# Swapping residues in a nanobody against an Enterobacterales stress protein

The target is a stress protein from Enterobacterales: MIRHILFITPADDASADQIKAVRAAFLCIPQQVEGVVSVEWGVNDSPEGKNAGYTHCVLMTFADEAARQRYLPHPAHDALKFIFRPVLREIIVLDFTLAPEDAAAVTLPGG

The starting nanobody, numbered sequentially rather than by an antibody scheme: DVQLVESGGGLVQPGGSLRLSCAASESISSTVFMAWYRQGPGEQRELVAVILSGGFATYADSVKGRFTISRDNAKNMVYLLMSNLRPEDTAVYYCNRLLPTPWGQGTQVTVSS

Here is the predicted structure of the unmutated complex.
Amino acid sequence: MIRHILFITPADDASADQIKAVRAAFLCIPQQVEGVVSVEWGVNDSPEGKNAGYTHCVLMTFADEAARQRYLPHPAHDALKFIFRPVLREIIVLDFTLAPEDAAAVTLPGG
Amino acid sequence: DVQLVESGGGLVQPGGSLRLSCAASESISSTVFMAWYRQGPGEQRELVAVILSGGFATYADSVKGRFTISRDNAKNMVYLLMSNLRPEDTAVYYCNRLLPTPWGQGTQVTVSS
């Protein structure tokens, strides 16, 4: 499992419709690219005020390295960038490969 | 698979206009993206325009202001209106829905004086 994490600030003049288009583009990726397990879209609602000006987050999960290598040059990724570029002011991207020893979790009752 | 058939290409003089059509074999109303690509002689296929189901459209810088993409979901049609055509617009034009969909044969646009 590989996490692909984007922090995003839209351009000041980005319309609500443009932002909806970017969201739709991201959320369609799992149907378009084999091995993209999930895409999640969020608007920052942290009360801590430590978002450094970033307002949106996209969390994408790849099944493995082959899926990431398929995604990067994929026409669907090119189309996403094509839609996103005029809406984007700032972006940070961070990827990491999940290792079992780097995770801690609890199982919630009533699962 | 959805089949996409391109038409409307032809020979046109510089400064001229053409309207390309893309007919889909199935409903496109639930298809989020429709796009036009082009491939010039000896070049890789490149993205020209994208339109979303909600009508938002965006364009390659090389065609912005000259080309207009539109879609008619009721007729299962996608269009590319090309205006002020230039010789560098000469290419085979393809439509695609950005899903694993086979490429059609395309429609040839030739801009020549």

All structures and binding outcomes here are computed predictions, not laboratory measurements.

## Variant 1: L98Y

Binder L98, in CDR3, becomes a larger, aromatic tyrosine. The starting nanobody cannot be placed reliably on the target, so the leucine's contacts are unknown. The variant is predicted to bind worse, and its placement is too uncertain to show why. The start remains the parent sequence, the best design so far, on which each new variant is built.

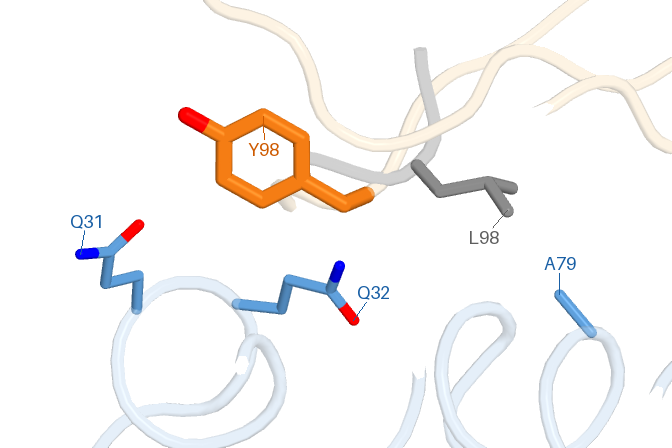
L98Y with target Q31, Q32 and A79, showing the old side chain in gray, the new one in orange and target residues in blue. The close-ups each come from a single predicted structure, whose polar contacts are dashed; the text goes by what most predictions agree on, which may be fewer bonds.

## Variant 2: F56M/Y59D

Two aromatic residues in the binder's CDR2, neither with known partners, give way to a flexible methionine and a charged aspartate. The calculation disfavors the pair. No dependable pose emerges, and the effects of the swaps cannot be separated.

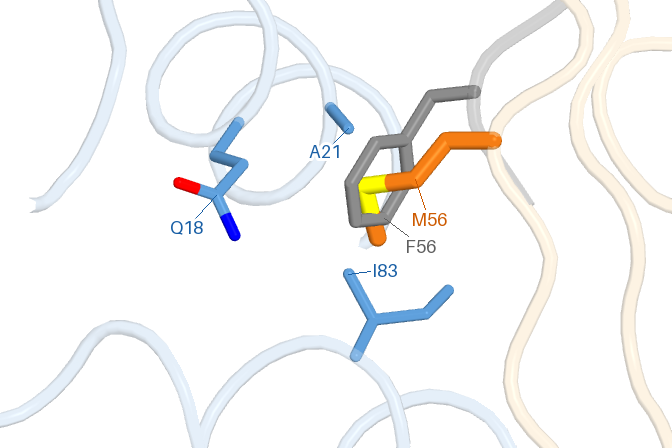
F56M with target Q18, A21 and I83.

## Variant 3: T58W/L99A

Binder T58 in CDR2 grows to tryptophan, while L99 in CDR3 shrinks to alanine. Neither has assignable contacts beforehand. This variant comes out behind in the prediction, with no trustworthy structure to explain it.

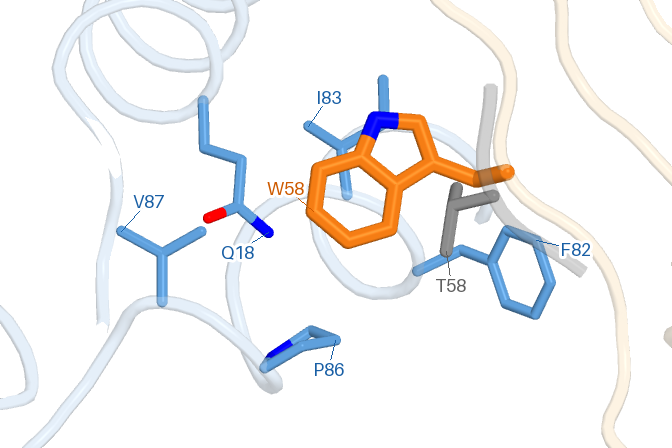
T58W with target Q18, F82, I83, P86 and V87.

## Variant 4: P100Y

Tyrosine replaces binder P100, a CDR3 proline whose partners are likewise unknown. Predicted binding is essentially unchanged. The pose stays unresolved, and the swap is not kept.

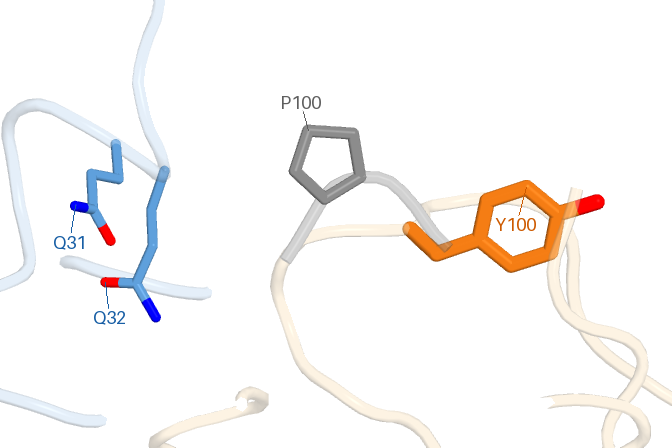
P100Y with target Q31 and Q32.

## Variant 5: Y59F/L98Y

In the same unplaced parent sequence, binder Y59 loses its hydroxyl and L98 again becomes tyrosine. The result is a poorer predicted binder, still without a clear pose. This agrees with L98Y alone and says little about Y59F.

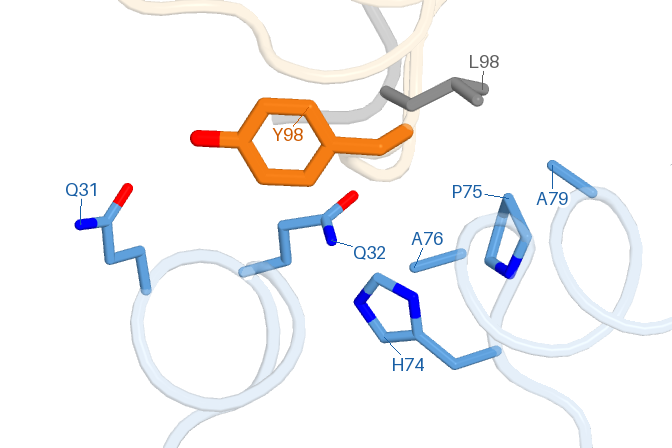
L98Y with target Q31, Q32, H74, P75, A76 and A79.

## Variant 6: F33G/L98S

Binder F33 in CDR1 becomes glycine and L98 becomes serine, with no earlier contacts established for either. The combination is disfavored by the calculation. Losing hydrophobic surface may be the cost, but there is no reliable pose against which to check that.

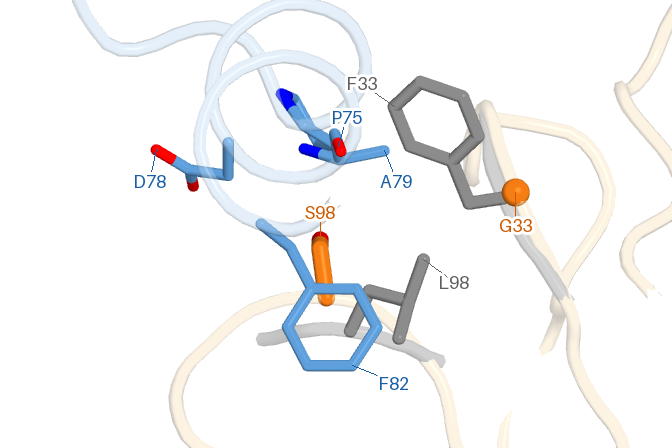
F33G/L98S with target P75, D78, A79 and F82, the old binder overlaid on the new pose.

## Variant 7: L98Q

Binder L98, its partners still undefined, becomes a polar glutamine. The variant is predicted to bind worse, and its position remains uncertain. Tyrosine, serine and glutamine have all appeared here in losing variants, which suggests a preference for a nonpolar, aliphatic side chain.

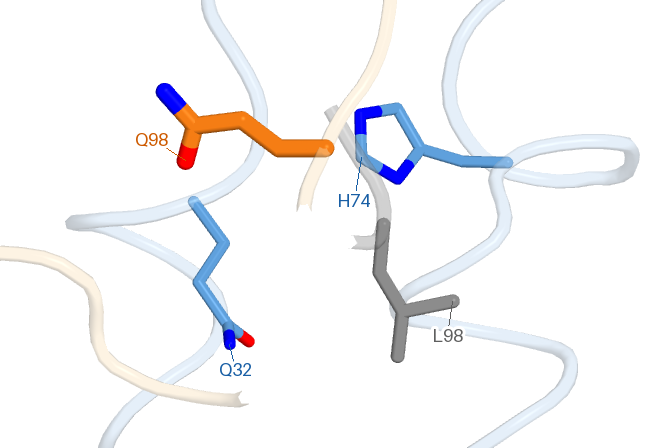
L98Q with target Q32 and H74, the old binder overlaid on the new pose.

## Variant 8: L52T/T58P

In the binder's CDR2, L52 becomes a smaller threonine and T58 becomes proline. Neither original residue has known contacts. The variant comes out far ahead in the prediction and becomes the parent sequence.

The nanobody now has a credible pose: its P58 rests against F82 on a target helix, while its T52 only grazes target A21. Proline may stiffen the backbone while offering a nonpolar ring to the phenylalanine, or removing leucine may relieve crowding. The swaps arrive together, so neither can take the credit.

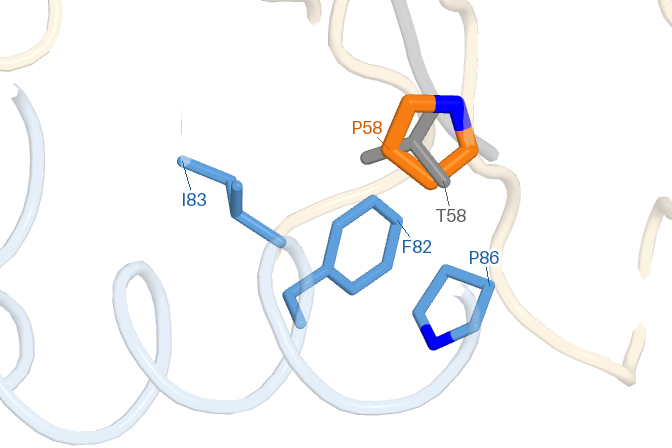
T58P with target F82, I83 and P86.

## Variant 9: F56M/Y59I

Binder F56, which lies against target Q18, P86 and V87, becomes methionine. Binder Y59, in marginal contact with target F82, becomes isoleucine. The modelled interface deteriorates sharply, and the pose is no longer dependable. Both variants containing F56M lose, which is consistent with a need for the aromatic ring, although both also alter position 59.

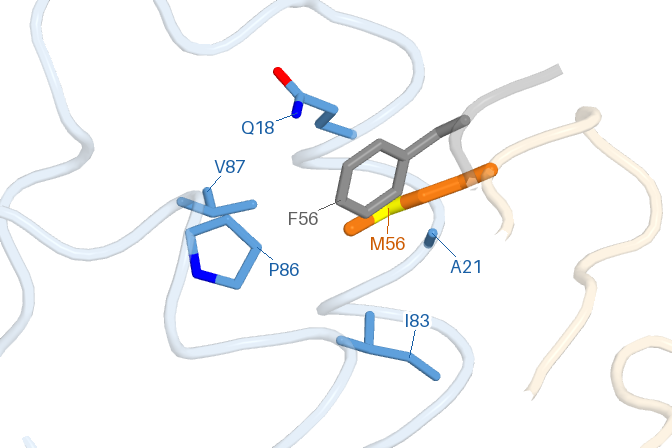
F56M with target Q18, A21, I83, P86 and V87.

## Variant 10: P58V/L99V

Valine replaces both binder P58, which sits against target F82, and binder L99, which brushes target C28, Q31 and Q32. This is a poorer predicted binder than the parent sequence.

The new V58 meets target F82 and I83, and V99 meets target Q32. Binder V32 and F33 gain target C28, while binder F56 gains target A21 but leaves P86 and V87. The nanobody seems to shift, and its new contacts may not repay those lost.

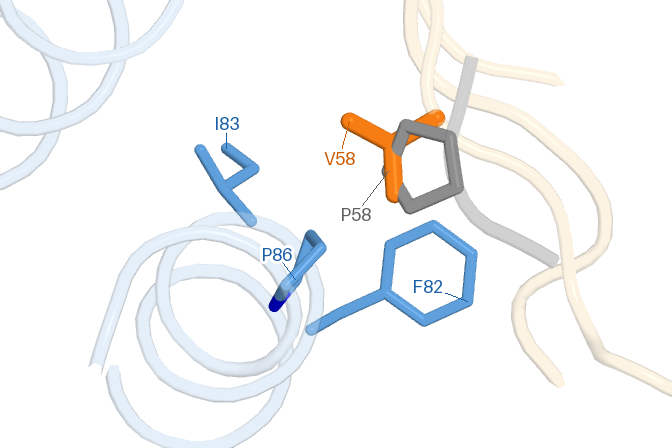
P58V with target F82, I83 and P86.

## Variant 11: G54S/Y59F

Binder G54 in CDR2, just within reach of target D17, becomes serine, and binder Y59, skimming target F82, becomes phenylalanine. The variant falls behind in the prediction.

The serine sits more fully against target D17, while the phenylalanine stays peripheral. These contacts do not explain the loss, though the loop may need a backbone shape that glycine adopts more easily.

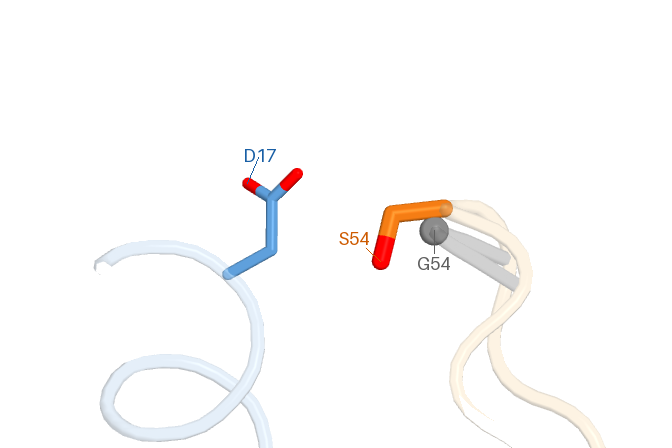
G54S with target D17.

## Variant 12: P100K

Binder P100, now lightly touching target Q31 and Q32, becomes a long, positively charged lysine. The calculation strongly favors this swap, and it joins L52T/T58P in the parent sequence.

The lysine itself finds no consistent partner. Instead, binder L99 settles against target P75 and A76, while binder V50 loses target I83. The gain is probably indirect, with CDR3 rearranging to bring leucine onto a nonpolar patch. Removing proline may not be enough, since P100Y made no appreciable difference, albeit in an earlier parent sequence.

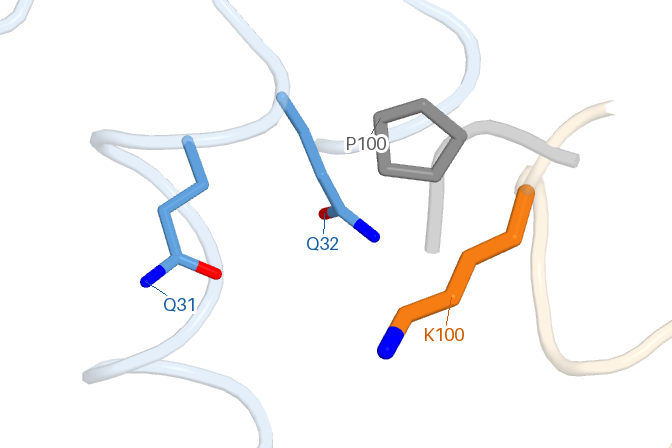
P100K with target Q31 and Q32.

## Variant 13: T52A/F56Y

Binder T52, at the edge of target A21, shrinks to alanine. Binder F56, against target Q18, P86 and V87, gains a hydroxyl. The modelled interface improves, and both swaps are carried forward.

Binder A52 still only grazes target A21. Binder Y56 contacts target Q18, A21, I83 and V87 and hydrogen-bonds to the I83 backbone, while binder V50 regains target I83. Tyrosine plausibly helps by keeping the ring and adding a directional bond, but its contribution is not isolated from T52A.

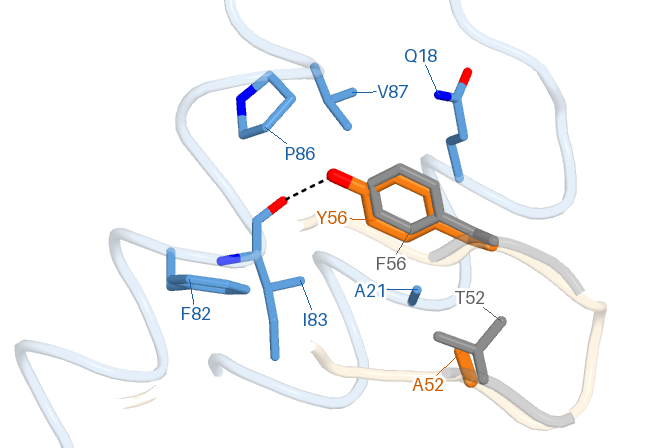
T52A/F56Y with target Q18, A21, F82, I83, P86 and V87.

## Variant 14: P58F

Binder P58, now nestled against target F82 and I83, becomes phenylalanine. The variant is predicted to bind much worse.

The larger ring keeps those partners and reaches target A21 and P86, and binder K100 gains target Q32. However, binder Y56 loses target A21 and I83, including the hydrogen bond. The phenylalanine appears to compete with the tyrosine for space, so a side chain can gain contacts at a neighbor's expense.

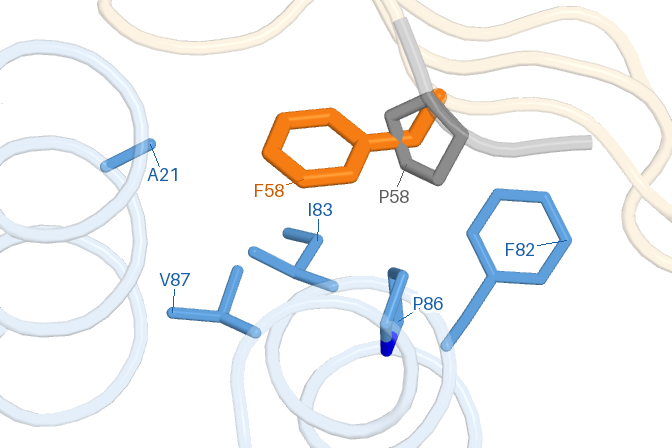
P58F with target A21, F82, I83, P86 and V87.

## Variant 15: V50Y/L99I

Binder V50 in CDR2, against target F82 and I83, becomes tyrosine. Binder L99, against target P75 and A76, becomes isoleucine. The pair comes out far behind in the prediction.

Binder Y50 adds target A79, which binder L98 gives up for target A25 and C28. Binder I99 moves to target C28, Q31 and Q32, and binder K100 loses target C28. The bulky tyrosine may displace CDR3, or isoleucine's branching near the backbone may reshape it. Valine at position 99 also sat by target Q32 in a losing variant, but neither swap is tested alone.

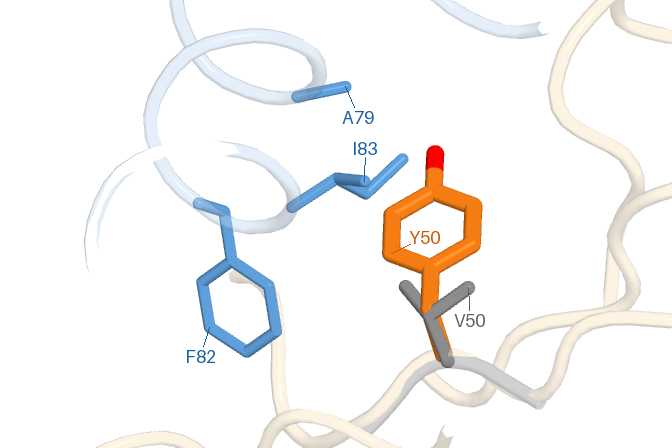
V50Y with target A79, F82 and I83.

## Variant 16: Y56S/P58G

Serine replaces binder Y56, which spans target Q18, A21, I83 and V87 and makes the backbone hydrogen bond. Glycine replaces binder P58, which adjoins target F82 and I83. The calculation heavily disfavors the variant, and the nanobody can no longer be placed reliably. Serine is probably too short to stand in for tyrosine, while glycine gives up both proline's nonpolar surface and its rigidity.

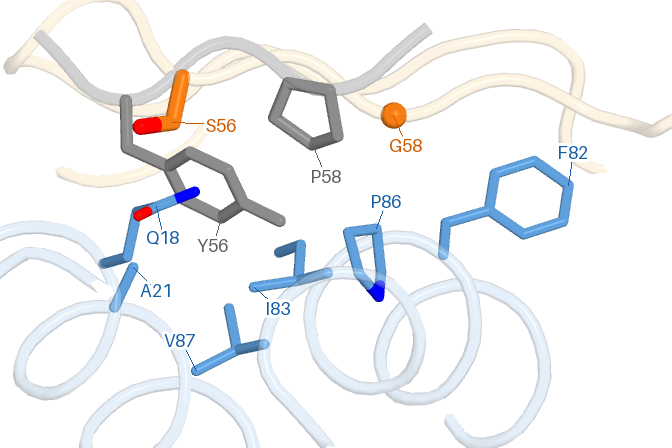
Y56S/P58G with target Q18, A21, F82, I83, P86 and V87.

## What this target wants from a binder

The best design is variant 13, which carries L52A/F56Y/T58P/P100K relative to the start: DVQLVESGGGLVQPGGSLRLSCAASESISSTVFMAWYRQGPGEQRELVAVIASGGYAPYADSVKGRFTISRDNAKNMVYLLMSNLRPEDTAVYYCNRLLKTPWGQGTQVTVSS

It is predicted to bind far better than the starting nanobody, through a confidently modelled interface.

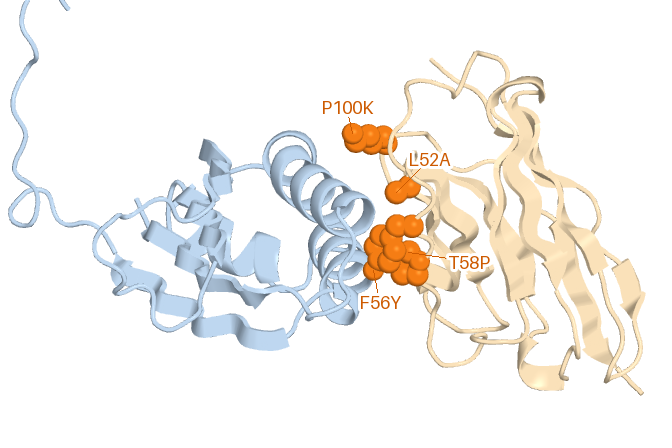
The whole final complex, with the target pale blue, the binder pale orange and the L52A/F56Y/T58P/P100K side chains as orange spheres.

The predictions favor a mostly nonpolar surface fitted to the target's helices. Target F82 is surrounded by binder V50 and P58, together with framework residues L47 and A60, and L47 also reaches target A79. Binder F33 bridges target A21, A24, A25 and I83. In CDR2, the favored combination is a compact valine at 50, a small residue at 52, glycine at 54, proline at 58 and a tyrosine at 56 that can hydrogen-bond to the target's I83 backbone.

In CDR3, the predictions favor keeping both leucines. Binder L98 contacts target A79 and hydrogen-bonds through its own backbone to target Q32, while binder L99 covers target P75 and A76. Lysine is preferred to proline at binder position 100, where it ends up against target C28, though its benefit probably lies in how the loop sits.

The calculations argue against a bulky ring at binder position 58 and against tyrosine or glutamine at 98. With less certainty, because the swaps come in pairs, they also discourage removing the rings at 33 and 56, enlarging V50, or replacing Y59 or L99.